Nanobody edits against a bacterial ArsR/SmtB family transcription factor

The nanobody covers a patch of this ArsR/SmtB family transcription factor made up of a short helix and neighbouring strands joined by a turn. Every effect on binding described here is computed from modelled structures, and none is measured.

Target sequence: MSHAPALTDREMTAIGKALADPRRFRMLREIAVAGTLCCQEMRATHPVSAATISHHMKELEAAGLVEIVRQGKFALLRFRQDTMQRYLGQLTGAFGAPLESCDD

Starting nanobody: QVQLQESGGGVVGPGGSLRLACAFSGRISSIVLMAWFRQTPGEERDFVAAILLETGRTSYGDFVEGRFTITRDNAKNTVNLQMNFLKPEDTADYYCAAIDASPGRPVIFYWGQGTQVTVSS

Backbone model:
């Protein structure tokens, strides 16, 4: 049973587009595992410019997958698990049959 | 609510050292990160250092250049900023911050009152 409104076609498309870049996907996975990261930690694990990291974070934010909280040059990245769960649920409903419960 | 109390500011000569401390208490279970910022008159607050409370991982502003070290004393709920090789440009009010990033709620910054660091010849 769903407790949240369905994502629109535009929102579904935006999330799909945000996930399509391999580096951005890896960055998102790191944020998801940590729950919350500061942006300095992202720069330590990815050999790309700060501007490139900023671009990817803005793409994830625009898709609703990450929240960015800024204080001057400091940025905190928080994973939006709620958005991801809605996206995955909607994909399952559109394209997948549910698996049987365990023990079948 | 989170309560923050800074201490350890003062006056020191160039090349000197100071150790700032920030005691935090209250509803601290949702605090994910402790940080230090600094501010000079007419400027915005500038990031100095941060420590993630769960992992102990640290981050520093570029101007720190290895001169400062943030640490946490888990038993006392304090974070410390060891400042070495101080320069006149480090003169500022230093603020402790606690960041509440509880899921499903806005991120909240709690600020202390600040402690003045003056580096003068």
């Amino acid at each position: 049973m769903s407790h949240a409104p369905a994502l629109t076609d535009r929102e579904m498309t935006a999330i799909g587009k945000a996930l399509a870049d391999p580096r951005r996907f890896r960055m998102l996975r790191e944020i998801a595992v940590a729950g919350t990261l500061c942006c300095q930690e992202m720069r330590a694990t990815h050999p790309v410019s700060a501007a490139t990291i900023s671009h990817h974070m803005k793409e994830l934010e625009a898709a609703g997958l990450v929240e960015i909280v800024r204080q001057g040059k400091f940025a905190l990245l928080r994973f939006r698990q709620d958005t991801m769960q809605r996206y995955l649920g909607q994909l399952t409903g559109a394209f997948g049959a549910p698996l049987e419960s365990c023990d079948d | 609510q989170v309560q923050l109390q800074e201490s350890g500011g003062g006056v020191v000569g160039p090349g000197g050292s100071l150790r700032l401390a920030c005691a935090f208490s209250g509803r601290i279970s949702s605090i994910v990160l402790m940080a230090w910022f600094r501010q000079t008159p007419g400027e915005e607050r500038d990031f100095v250092a941060a420590i993630l409370l769960e992992t102990g991982r640290t981050s520093y502003g570029d101007f720190v250049e290895g001169r400062f070290t943030i640490t946490r004393d888990n038993a006392k709920n304090t974070v410390n900023l060891q400042m070495n090789f101080l320069k006149p440009e480090d003169t500022a009010d230093y603020y402790c911050a606690a960041i509440d990033a509880s899921p499903g709620r806005p991120v909240i910054f709690y600020w202390g009152q600040g402690t003045q660091v003056t580096v003068s010849s």

Numbering runs sequentially along each chain, without an antibody scheme. The target's helix presents Q40, E41 and R43, and its strands present T36, C38, V69, Q71, F74, L76 and R78. Edits are always in the binder, and each round is compared with the baseline, the best design so far.

Round 1. L52P in CDR2 and P106K in CDR3 replace residues that only graze target E41 and R78, respectively. The design ranks higher and becomes the baseline. The new residues make the same faint contacts, which leaves the gain unexplained.

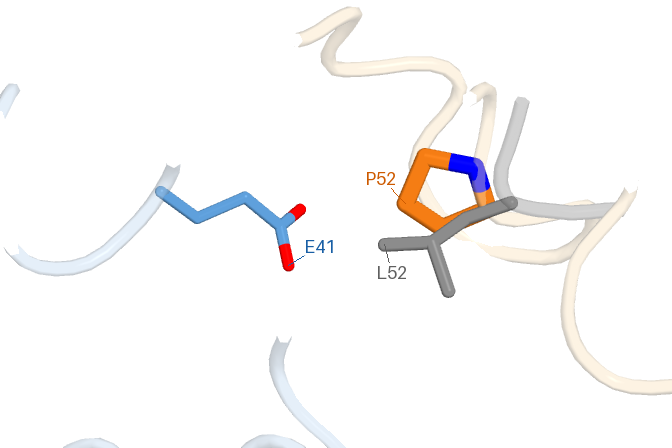
L52P near target E41, with the old side chain gray, the new one orange and target residues blue. Throughout, dashed lines are the polar contacts of just the one model drawn; a bond that most other predictions lack is treated as absent in the text.

Round 2. P52Q replaces the proline beside target E41, and R105T changes a CDR3 residue whose backbone hydrogen-bonds to target R78. The ranking is essentially unchanged, so the baseline stays. Q52 hydrogen-bonds to target E41 and the T36 backbone, with no net benefit in this pair. T105 keeps the backbone bond, which evidently does not require arginine.

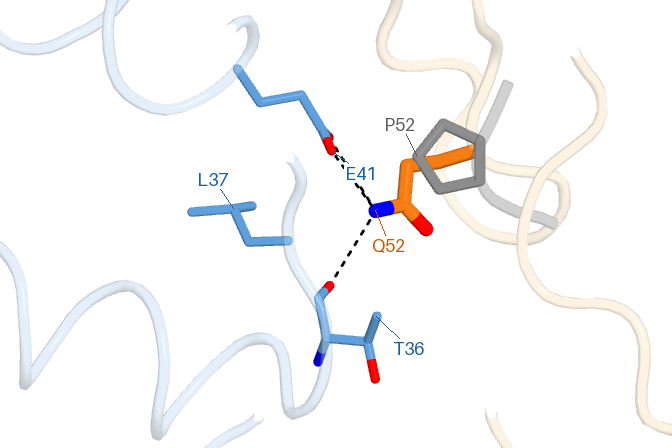
P52Q with target T36, L37 and E41.

Round 3. P52E and S59D add acids to CDR2, where P52 brushes target E41 and S59 brushes C38, Q40 and E41. The modelled interface deteriorates, and both are dropped. D59 rests against target Q40, while E52 sits close to the negative charge of E41. Repulsion is a likely cause.

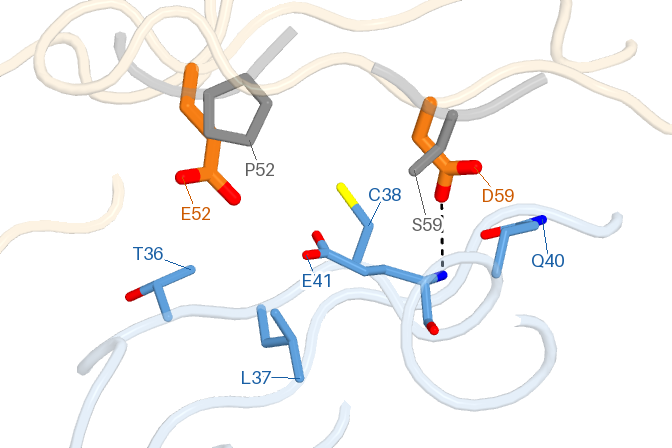
S59D and P52E with target T36, L37, C38, Q40 and E41.

Round 4. P52D and S59K change the same two lightly engaged residues. This pair comes out behind in the prediction and is discarded. K59 lies against target C38 and forms a salt bridge with E41, but D52 finds no steady partner, and binder A101 loses its backbone bond to target R78. That loss, or an acid near E41, may outweigh the bridge.

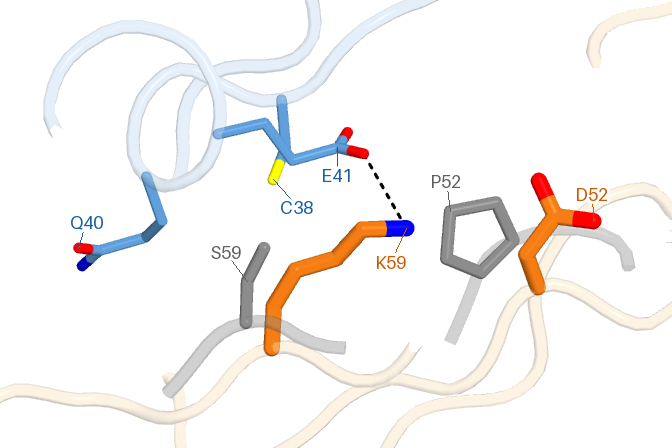
S59K and P52D with target C38, Q40 and E41.

Round 5. P52L restores the original leucine near target E41, and A101N replaces a CDR3 alanine whose backbone bonds to target R78. By the model, the design is less likely to bind, and it is set aside. L52 presses against E41, and N101 hydrogen-bonds to target T36 and R78. Burying polar groups costs them their water, which these contacts may not repay.

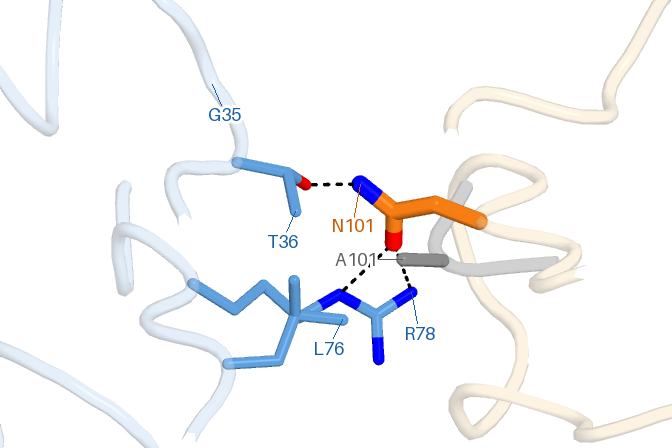
A101N with target G35, T36, L76 and R78.

Round 6. V107N and F109L alter CDR3, where V107 lies against target V69 and F109 against Q71 and F74. The design ranks far lower and is not kept. N107 stays on V69 and hydrogen-bonds to target R78, but L109 only grazes Q71. Although binder I99 and A101 gain contacts, losing the ring and putting an amide on a nonpolar surface probably cost more.

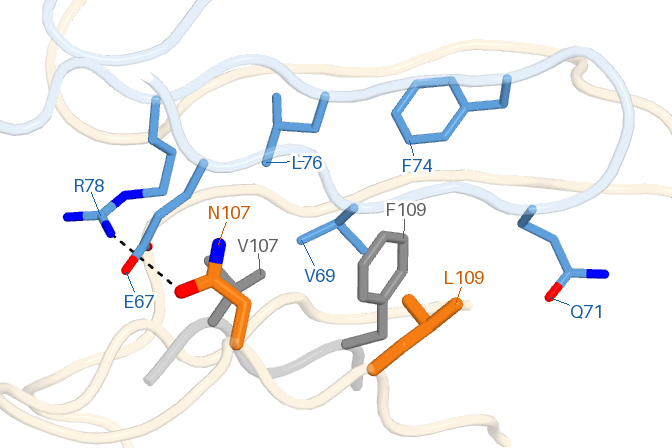
V107N and F109L with target E67, V69, Q71, F74, L76 and R78.

Round 7. S59R replaces the serine near target C38, Q40 and E41, while F109Q removes the ring lying on Q71 and F74. The modelled interface deteriorates sharply, and the baseline stands. The complex is too uncertain for contacts to be read. Lost aromatic packing is plausible, but the bulky arginine could also be responsible.

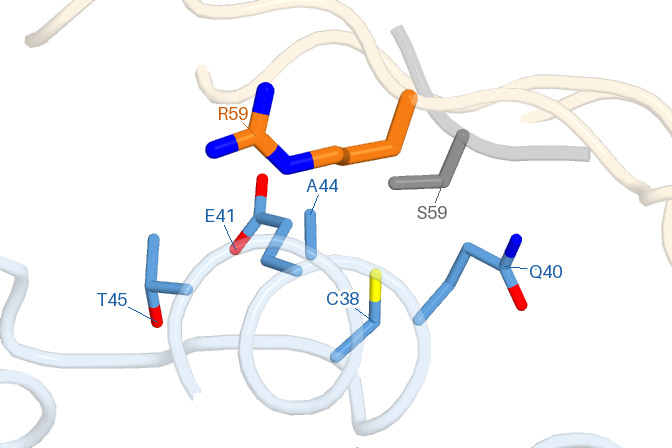
S59R with target C38, Q40, E41, A44 and T45.

Round 8. S102K and R105N change CDR3 residues that both bond to target R78 through their backbones. The prediction comes out about level, and neither edit is adopted. N105 keeps its bond, whereas K102 retains only a slight contact. These positions seem to tolerate some side-chain variety.

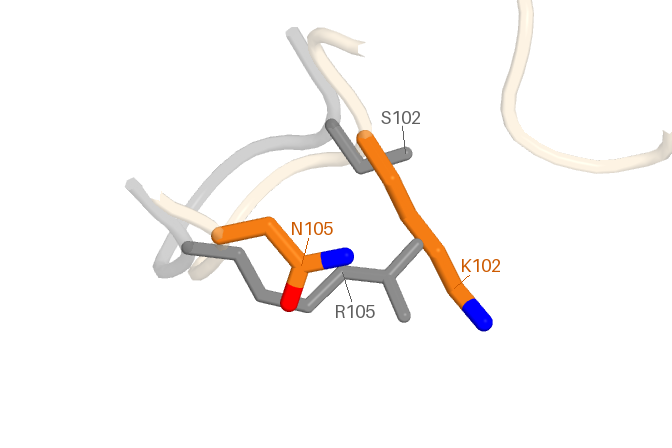
R105N and S102K, with no target residue close enough to draw.

Round 9. S59P replaces the serine at the edge of target C38, Q40 and E41, and A101F enlarges the alanine backbone-bonded to R78. The pair falls far behind in the prediction and is dropped. P59 meets C38, while F101 keeps the bond and spreads over target T36, E67, V69, L76 and R78. Despite this coverage, the ring may crowd the site, or proline may distort CDR2.

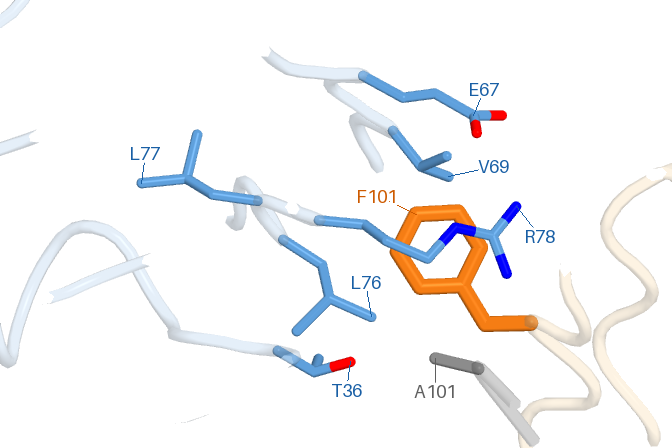
A101F with target T36, E67, V69, L76, L77 and R78.

Round 10. A101H and R105K replace residues whose backbones bond to target R78. The model makes binding much less likely, so neither is kept. H101 touches and hydrogen-bonds to R78, but K105 and binder S102 lose their backbone bonds to it. The larger residue at 101 may push the loop out of position.

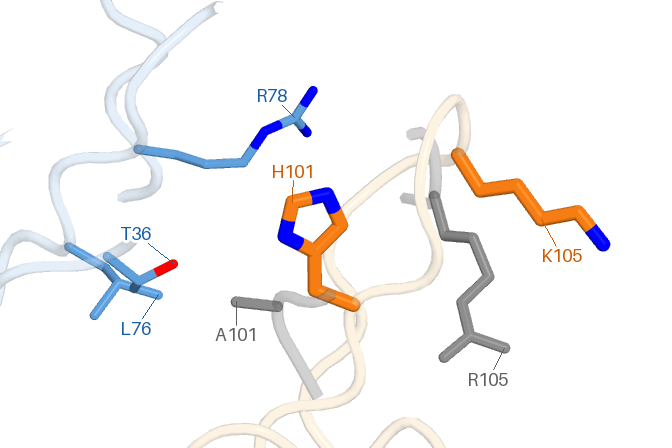
A101H and R105K with target T36, L76 and R78.

Round 11. S30G changes a CDR1 serine with no steady target contact, and P52R replaces the proline grazing target E41. The modelled interface improves, and both edits enter the baseline. G30 stays clear of the target. R52 forms a salt bridge with E41 and hydrogen-bonds to the T36 backbone, and binder I99 now meets target F74. Glutamine reached the same partners in round 2, so the positive charge may be what helps, though G30 could contribute.

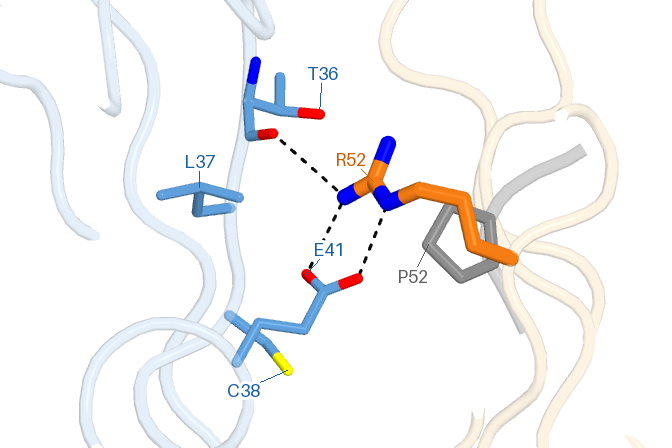
P52R with target T36, L37, C38 and E41.

Round 12. S102G trims a residue backbone-bonded to target R78, and F109L replaces the ring on Q71 and F74. The design ranks lower and is discarded. G102 keeps the bond, but L109 merely skims target V69 and Q71, and binder I99 loses contact with F74. Reduced cover of F74 is a likely cause.

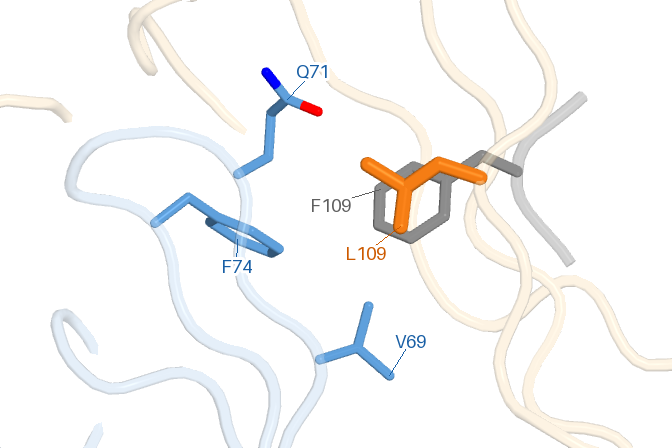
F109L with target V69, Q71 and F74.

Round 13. A101L and K106L put leucines into CDR3. In this baseline A101 lightly touches target T36, L76 and R78, and K106 grazes R78. The result ranks much lower, leaving the baseline in place. L101 leans on T36 and L106 remains peripheral, while binder V107 loses contact with target L76. Extra bulk at 101 may again displace the loop, although the lost lysine could matter.

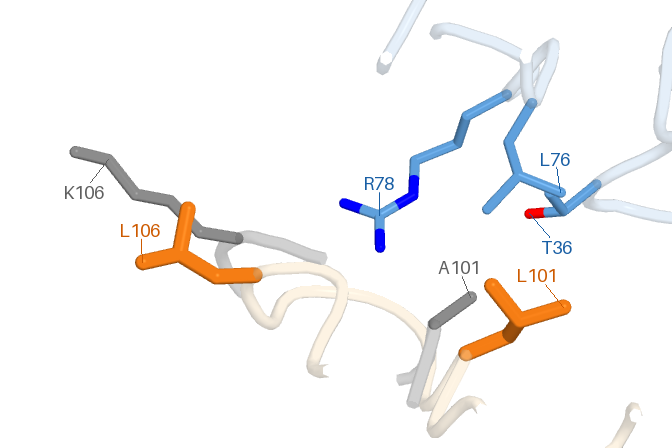
A101L and K106L with target T36, L76 and R78.

Round 14. R52N replaces the arginine bound to target E41 and T36, and S102W enlarges the serine backbone-bonded to R78. Binding becomes less likely by the model, and the pair is dropped. W102 keeps its bond and binder A101 gains a backbone bond to T36, but N52 only brushes E41. Short and neutral, asparagine seems a poor substitute for the salt bridge.

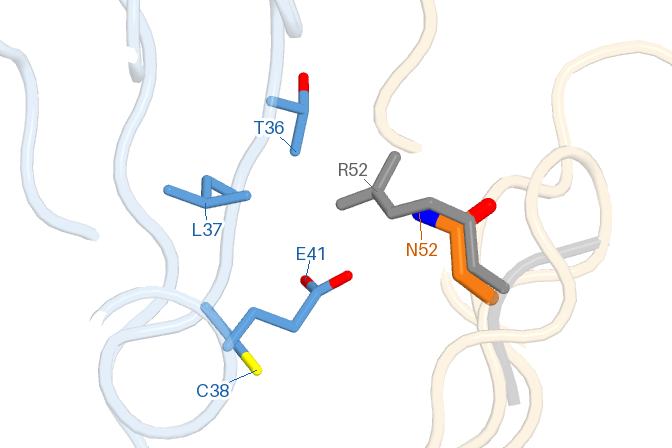
R52N with target T36, L37, C38 and E41.

Round 15. S102V changes the serine that bonds to target R78, and F109L removes the ring from Q71 and F74. The design comes out behind in the prediction and is not adopted. V102 preserves the backbone bond and binder A101 settles against target T36, but L109 reaches only Q71. The loss of F74 contact recurs with each F109L pairing, making it the likely explanation.

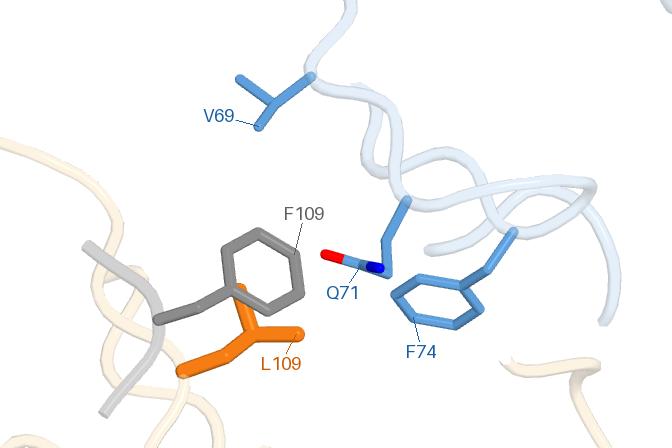
F109L alongside target V69, Q71 and F74.

Round 16. L33F enlarges a CDR1 leucine that lightly touches target E41, F74 and L76, and I108T changes a CDR3 residue with no steady target contact. The design ranks higher, and both edits are kept. F33 fits against target C38, E41 and L76, while T108 stays off the target. Binder A101 gains contact with target T36, and F109 with L76. The ring probably fills spare room, though its effect is not separated from that of I108T.

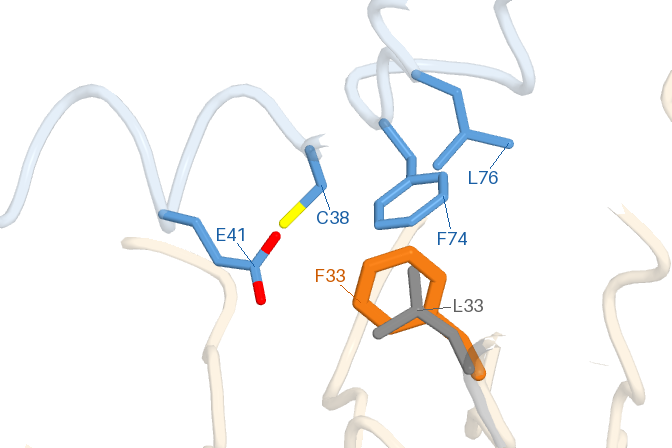
L33F with target C38, E41, F74 and L76.

The round 16 design is the best overall. It differs from the start by S30G, L33F, L52R, P106K and I108T, ranks far higher, and has a confidently predicted interface.

Final nanobody: QVQLQESGGGVVGPGGSLRLACAFSGRISGIVFMAWFRQTPGEERDFVAAIRLETGRTSYGDFVEGRFTITRDNAKNTVNLQMNFLKPEDTADYYCAAIDASPGRKVTFYWGQGTQVTVSS

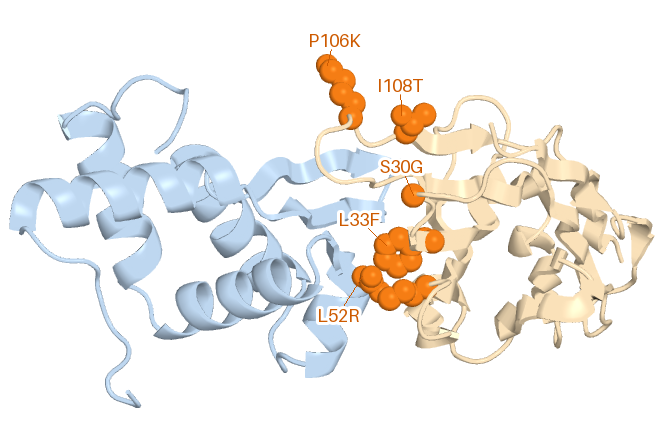
The final complex, with the target pale blue, the binder pale orange and side chains that differ from the start as orange spheres.

The predictions favor aromatic and nonpolar cover for the target's strands. Binder F37, F47, I99 and F109 surround target F74, with F37, F109 and W111 against Q71. Binder V107 covers target V69, and F33 reaches C38 and L76. At the target's helix they favor complementary charge: binder R52 pairs with target E41 while also bonding to the T36 backbone, and framework D62 pairs with target R43. Target R78 is held by the backbones of binder 102 and 105, where loop shape appears to matter more than side-chain identity.

The predictions also favor a small alanine at binder 101 and retaining serine at 59. They disfavor acids at 52, larger residues at 101 and loss of the ring at 109, even when new contacts appear elsewhere. Because every round pairs two edits, these preferences for single positions remain inferences.